# Reading a nanobody interface, change by change

The target, a bacterial STAS/SEC14 domain-containing protein: MSSVKPEFIDHNNKKIFYLNFSNMEKDIIPAFMEEAKQILSSNPPTSVLFLANVNKMSFDKVIVKNFVGFFKFTKTYTKRTAVIGLDTIKKMLYEAVLVLSGRGNENIRVFDGPNAEAKAKDWLTI

The starting binder, a nanobody: DVQLQASGGGSVQAGGSLRLSCVASQNIDDFLAMGWYRQVPGSQRERVALINSRSTSYAGSVEGRFTISRDNAKNSIYLQMNNLKPEDSAVYYCRAFSRTAYWGQGTQVTVSS

Modelled complex:
Amino acid sequence: MSSVKPEFIDHNNKKIFYLNFSNMEKDIIPAFMEEAKQILSSNPPTSVLFLANVNKMSFDKVIVKNFVGFFKFTKTYTKRTAVIGLDTIKKMLYEAVLVLSGRGNENIRVFDGPNAEAKAKDWLTI
Amino acid sequence: DVQLQASGGGSVQAGGSLRLSCVASQNIDDFLAMGWYRQVPGSQRERVALINSRSTSYAGSVEGRFTISRDNAKNSIYLQMNNLKPEDSAVYYCRAFSRTAYWGQGTQVTVSS
């Protein structure tokens, strides 16, 4: 059974914090983010490998604002972030989220295509 | 396949109390959240209360009067509804949040003046 909660998963003897937003109903997203923040608070700065899956998400103004705050919060903990599930339209919103959250893209990569998840996990665990 | 069984509805005078129960067919810790929604004919279902392992939240119209709780050992959530008003009359639905929504059968609450 696929986990509905944010959780650490194992890959190549390392831990990836998997943020699976895919197909998630909009009104659950804030609760999922709060759960993720609580889990992260026990981790050292700059120590976490993130995988964010946003496949089939709809964005509205409230969700974009939530992601801006979430990206700002997670910046403290991030070693590397991989994002999968962005379509062409969502990539424009994603770039706005990066700017508004104060994140550069130096430690964030987007992966596309049918093998995106596997490529993302391999890159995160170099 | 998740099943949710809601119960505890009924008729009550304004100012009265009712307690709704919802029993899940699986461990409720496996869900991200559970909650209560309500619906009057002709309207969309509206959120009344949500609960997870860490927090609760309420619609403004019920805050201070309703209390959501959970009992993990019984795979159940509850809605204690105090100081009921006629505008609280609705069909109340239990919901569980996974990647999709699971809904219980509704239980009718009727509050008379």

The target site combines a helical stretch from Asp27 to Ile39 with the loop residues Val4, Lys5 and Glu25, mixing greasy and charged side chains. Numbering runs sequentially along each chain, without an antibody scheme. All structures and binding effects here are computed, not measured.

Each variant is built on the best design so far, called the parent. The first parent has no reliably modelled placement on the target.

## Leu32Met/Ala33Val/Phe97Met/Arg99Gln

Carrying these changes in the binder's CDR1 and CDR3 loops, the modelled complex appears less stable than the parent's. Neither design settles into a dependable pose, so contacts cannot explain the difference.

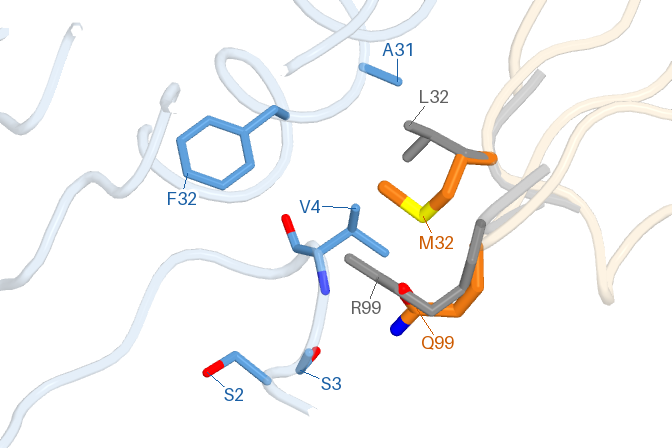
Leu32Met and Arg99Gln near target Val4, Ala31 and Phe32, with the old binder overlaid on the new pose, old side chains gray, new ones orange and target residues blue. Dashes in these pictures mark polar contacts in a single prediction; the text goes by what most predictions agree on, which may be fewer bonds.

## Asn52Ser

After Asn52Ser in CDR2, predicted affinity is higher, and this variant becomes the parent. The binder now has a credible pose, although Ser52 makes no consistent target contact. The benefit may be indirect, perhaps through how the loop sits.

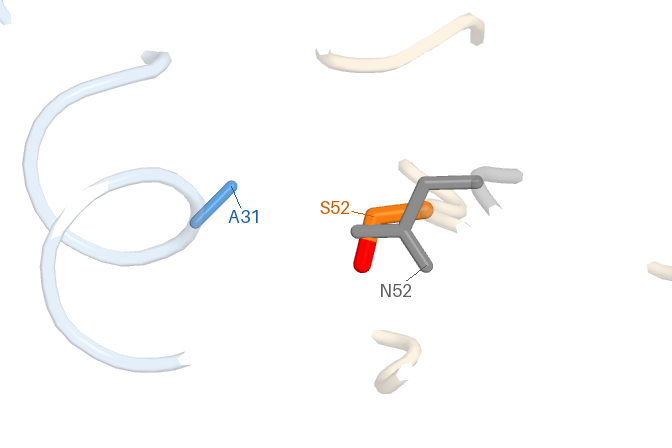
Asn52Ser beside target Ala31.

## Asp29Ser/Asp30Thr/Leu32Ile/Ser98Ala

In this variant, the binder's predicted hold is weaker, and its pose becomes uncertain. In the parent, Leu32 rests against target Val4, Ile28 and Phe32, while Asp29 forms a backbone hydrogen bond with target Lys5. Asp30 and Ser98 only graze target Val4. Reshaping the greasy contact at position 32 could be costly, but no change is tested alone.

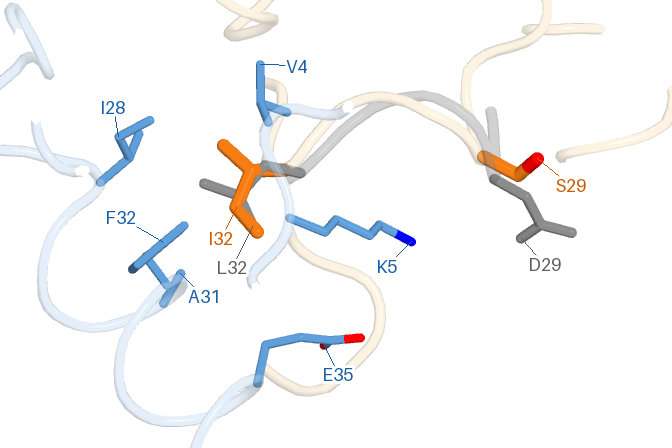
Leu32Ile and Asp29Ser near target Val4, Lys5, Ile28 and Phe32.

## Asp29Arg/Leu32Ser/Ser53Phe/Arg54Asn

With these changes on the binder, predicted binding falls sharply and no reliable pose remains. Besides the CDR1 contacts just described, the parent has Ser53 hydrogen-bonded to target Glu35, and Arg54 salt-bridged to Glu35 while lying against it and target Gln38. Both loops are disturbed, so the loss cannot be assigned to one change.

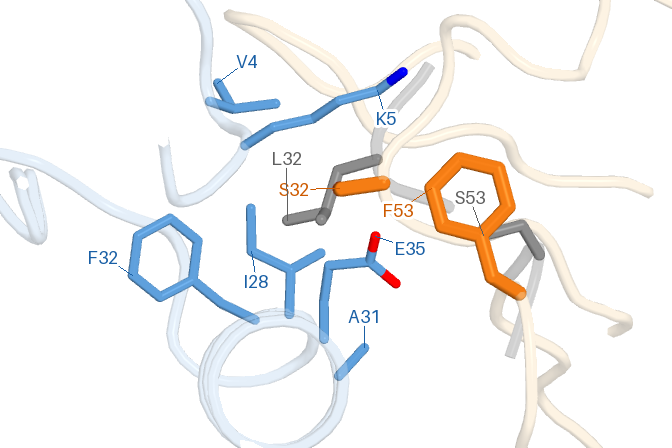
Leu32Ser and Ser53Phe near target Ile28, Phe32 and Glu35.

## Asp29Pro

The modelled Asp29Pro interface is likely about as good as the parent's, which stays in place. Proline keeps the backbone hydrogen bond to target Lys5, suggesting that the acidic side chain is dispensable. Binder Arg54 meanwhile shifts its packing from target Glu35 to Glu34.

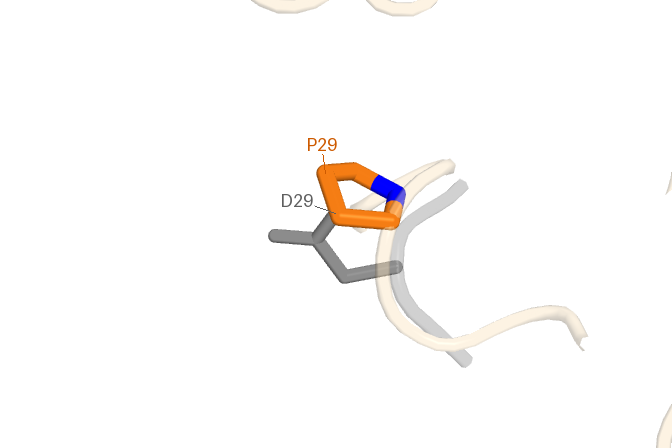
Asp29Pro, with no target residue close enough to draw.

## Arg54Gly

Carrying Arg54Gly, the modelled complex appears less stable, and the pose is in doubt. Glycine has no side chain to cover target Glu35 and Gln38 or to form the salt bridge. Lost packing, lost charge or a floppier loop could each contribute.

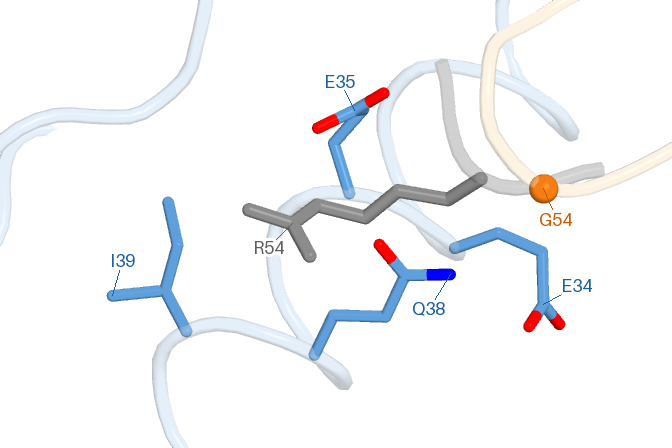
Arg54Gly near target Glu35 and Gln38.

## Arg95Asn

After Arg95Asn in CDR3, predicted affinity is about the same, and the parent is retained. The salt bridge to target Glu25 disappears, and Asn95 finds no lasting partner, but binder Phe97 now leans on Glu25. That may compensate, or the bridge may be worth little, as is common where water competes for charges.

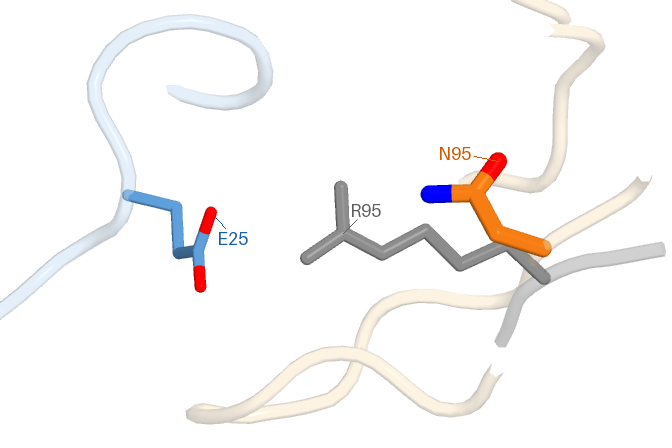
Arg95Asn near target Glu25.

## Phe31Leu/Arg54Phe/Ser98Ala/Ala101Thr

In this variant, the predicted hold is stronger, and all four changes carry forward. Phe54 covers target Glu35 and Gln38 as arginine did, without a salt bridge. A ring can lie against the carbon portions of polar side chains, so packing may matter more than charge here.

Binder positions 31, 98 and 101 still only brush target Lys5, Val4 and Glu25, respectively, and binder Arg47 gains contact with target Asp27. No single change can take the credit.

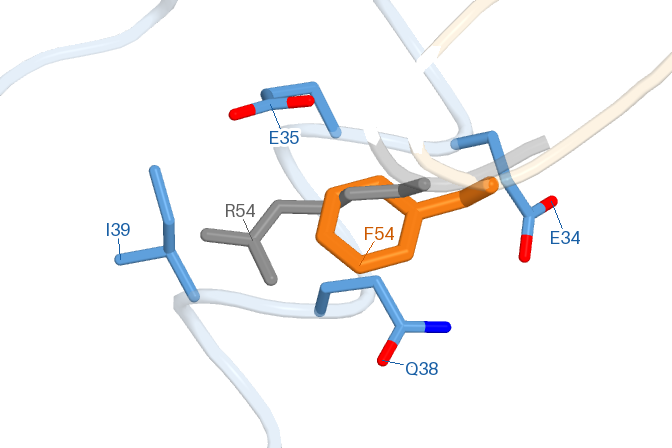
Arg54Phe near target Glu35 and Gln38.

## Asp29Trp/Ser53Arg/Ala98Val/Arg99Ser

With these changes on the binder, predicted binding goes down. Trp29 loses the backbone hydrogen bond to target Lys5. Arg53 turns serine's faint contact with target Glu35 into a salt bridge, but also brings positive charge near Lys5, where repulsion may offset the gain. Positions 98 and 99 remain in marginal contact with the target's N-terminal end. These effects cannot be separated.

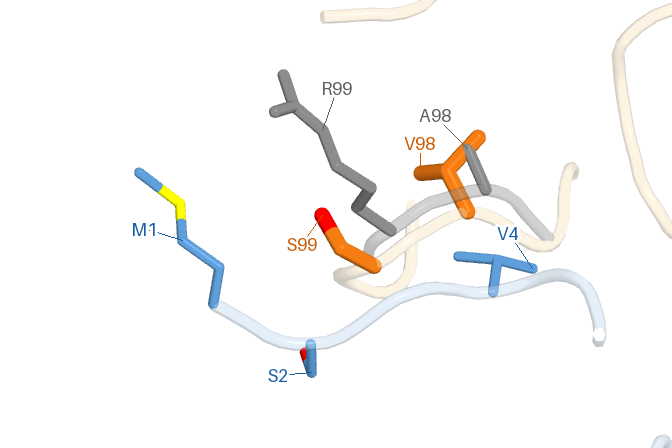
Arg99Ser and Ala98Val near target Met1, Ser2 and Val4.

## Ser52Thr

The modelled Ser52Thr interface is likely far worse than the parent's, and the pose is no longer trustworthy. Ser52 only skims target Ala31, so lost contacts explain little. Threonine's extra methyl branches close to the backbone and may crowd the loop.

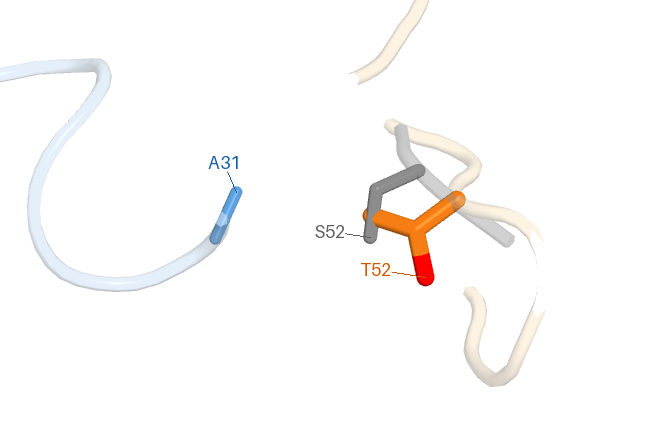
Ser52Thr beside target Ala31.

## Ser52Gln

Carrying Ser52Gln, the modelled complex appears far more stable, and this variant becomes the parent. Where serine hardly reached the target, Gln52 hydrogen-bonds to the backbone of target Ala31 and to Glu35, and packs against Ala31 and Glu34. Its longer, flexible stem plausibly delivers an amide to partners that the original asparagine could not reach well.

The pose also shifts. Binder Leu32 trades target Val4 and Ile28 for Ala31 and Glu35, and binder Ser53 gains a hydrogen bond to target Lys5. Binder Tyr37 loses one to target Asp27.

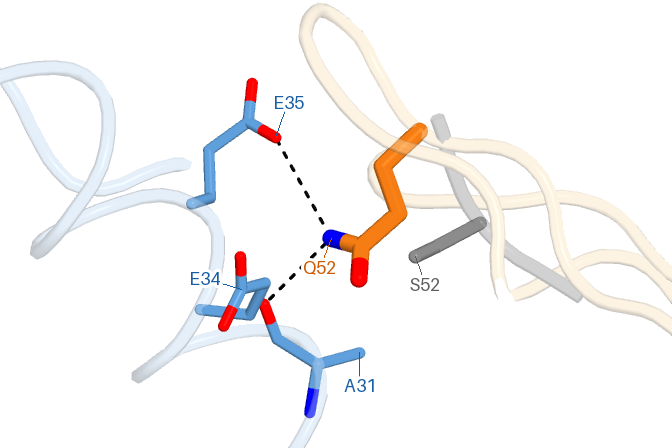
Ser52Gln with target Ala31, Glu34 and Glu35.

## Arg99Met

After Arg99Met in CDR3, predicted affinity is much lower. Methionine sits against target Val4 just as arginine did, so the local contact does not explain the drop. Over in CDR2, Gln52's hydrogen bond and Ser53's backbone hydrogen bond to target Glu35 both disappear. Arginine may help hold the binder in the orientation those bonds need.

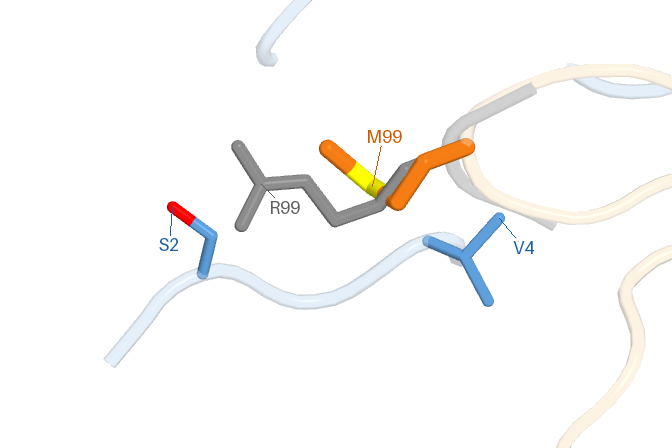
Arg99Met near target Ser2 and Val4.

## Ser53Phe

In the Ser53Phe variant, the predicted hold is much weaker, with no dependable pose. The parent's Ser53 hydrogen-bonds to target Lys5 and Glu35, and also makes a backbone bond with Glu35. Phenylalanine lacks the hydroxyl and probably fits poorly between these charges.

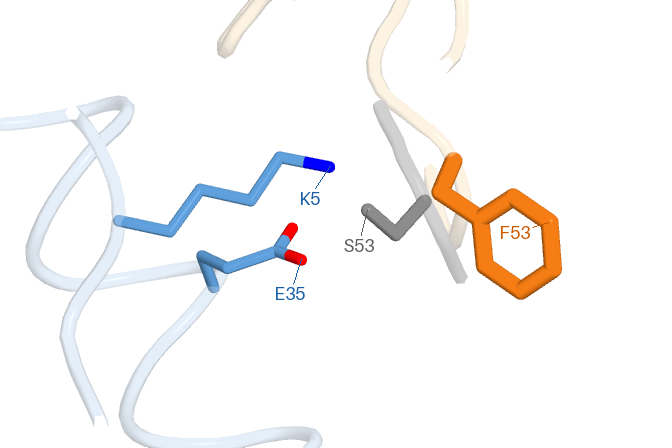
Ser53Phe near target Lys5 and Glu35.

## Ser53Ile

With Ser53Ile on the binder, predicted binding drops steeply. Isoleucine only grazes target Lys5 and Glu35, making none of serine's hydrogen bonds. Together with the phenylalanine and arginine variants, this suggests a position suited to a small, uncharged polar residue.

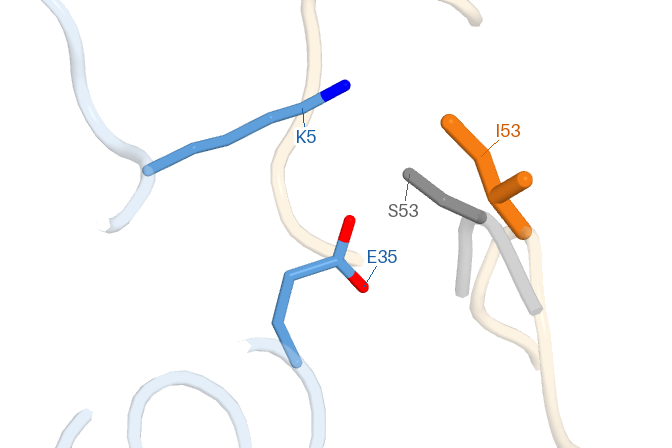
Ser53Ile near target Lys5 and Glu35.

## Ser55Tyr

The modelled Ser55Tyr interface is likely worse than the parent's. Tyrosine presses against target Glu34, which serine scarcely reached, and binder Arg99 gains a hydrogen bond to the backbone of target Asn20. However, binder Gln52 stops packing against Glu34, Ser53 loses its backbone bond to target Glu35, and Phe54 comes off Glu35. The large ring seems to gain its contact at its CDR2 neighbours' expense.

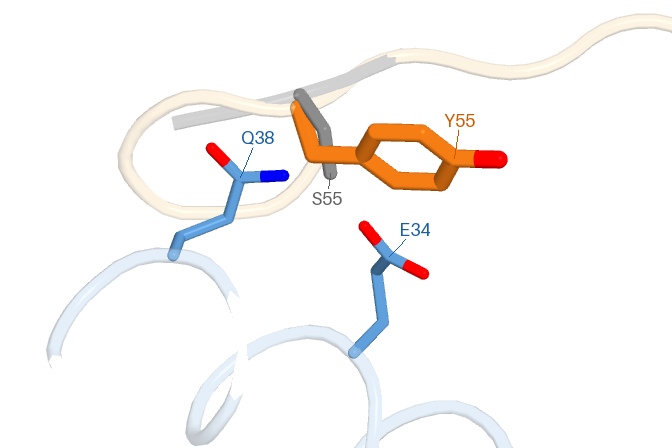
Ser55Tyr near target Glu34 and Gln38.

## Leu31Val

Carrying Leu31Val in CDR1, the modelled complex appears far less stable. Leucine brushes target Lys5, and valine brushes both Lys5 and Val4. Binder Phe54 gains packing with target Ile39, Thr101 trades packing against target Ile28 for a hydrogen bond to Glu25, and Gln52 loses its packing against target Glu34. These exchanges do not clearly explain so large a loss; valine may alter the loop's shape.

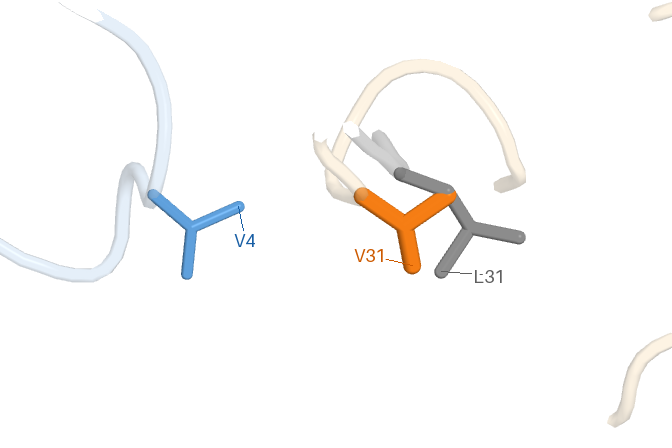
Leu31Val near target Val4.

## The overall best design

The best design is the Ser52Gln variant: DVQLQASGGGSVQAGGSLRLSCVASQNIDDLLAMGWYRQVPGSQRERVALIQSFSTSYAGSVEGRFTISRDNAKNSIYLQMNNLKPEDSAVYYCRAFARTTYWGQGTQVTVSS

It differs from the start by Phe31Leu/Asn52Gln/Arg54Phe/Ser98Ala/Ala101Thr. Its predicted binding is far better, and its interface is modelled with confidence.

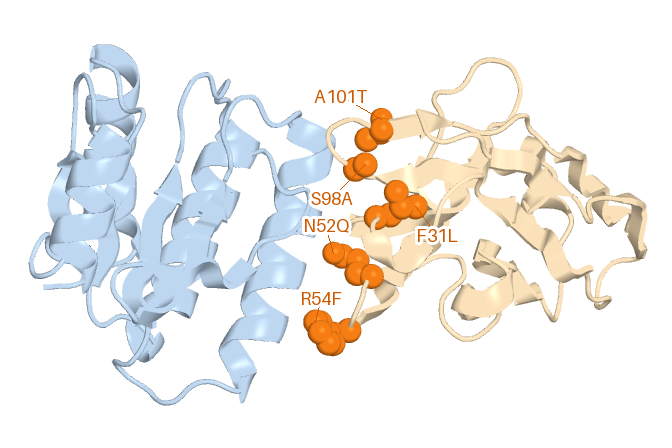
The final complex, with the target pale blue, the binder pale orange and side chains that differ from the start as orange spheres.

## What this target wants from a binder

The predictions favor a CDR2 gathered around target Glu35. That means glutamine at binder position 52 to hydrogen-bond with the helix, serine at 53 to link target Lys5 and Glu35, and a large side chain such as phenylalanine at 54 to cover target Glu35 and Gln38.

In CDR1, the best model has Leu32 against target Lys5, Ala31, Phe32 and Glu35, with position 29 bonding to Lys5 through the backbone. In CDR3, Arg99 rests on target Val4, Phe97 and Thr101 on Ile28, and Thr100 hydrogen-bonds to Glu25. Binder Arg95 pairs with target Asp27, although it was replaceable in an earlier pose.

The predictions disfavor threonine at binder position 52, bulky hydrophobic residues at 53, glycine at 54, tyrosine at 55, valine at 31 and methionine at 99. Above all, they favor keeping the CDR2 contacts intact over adding new ones that displace them.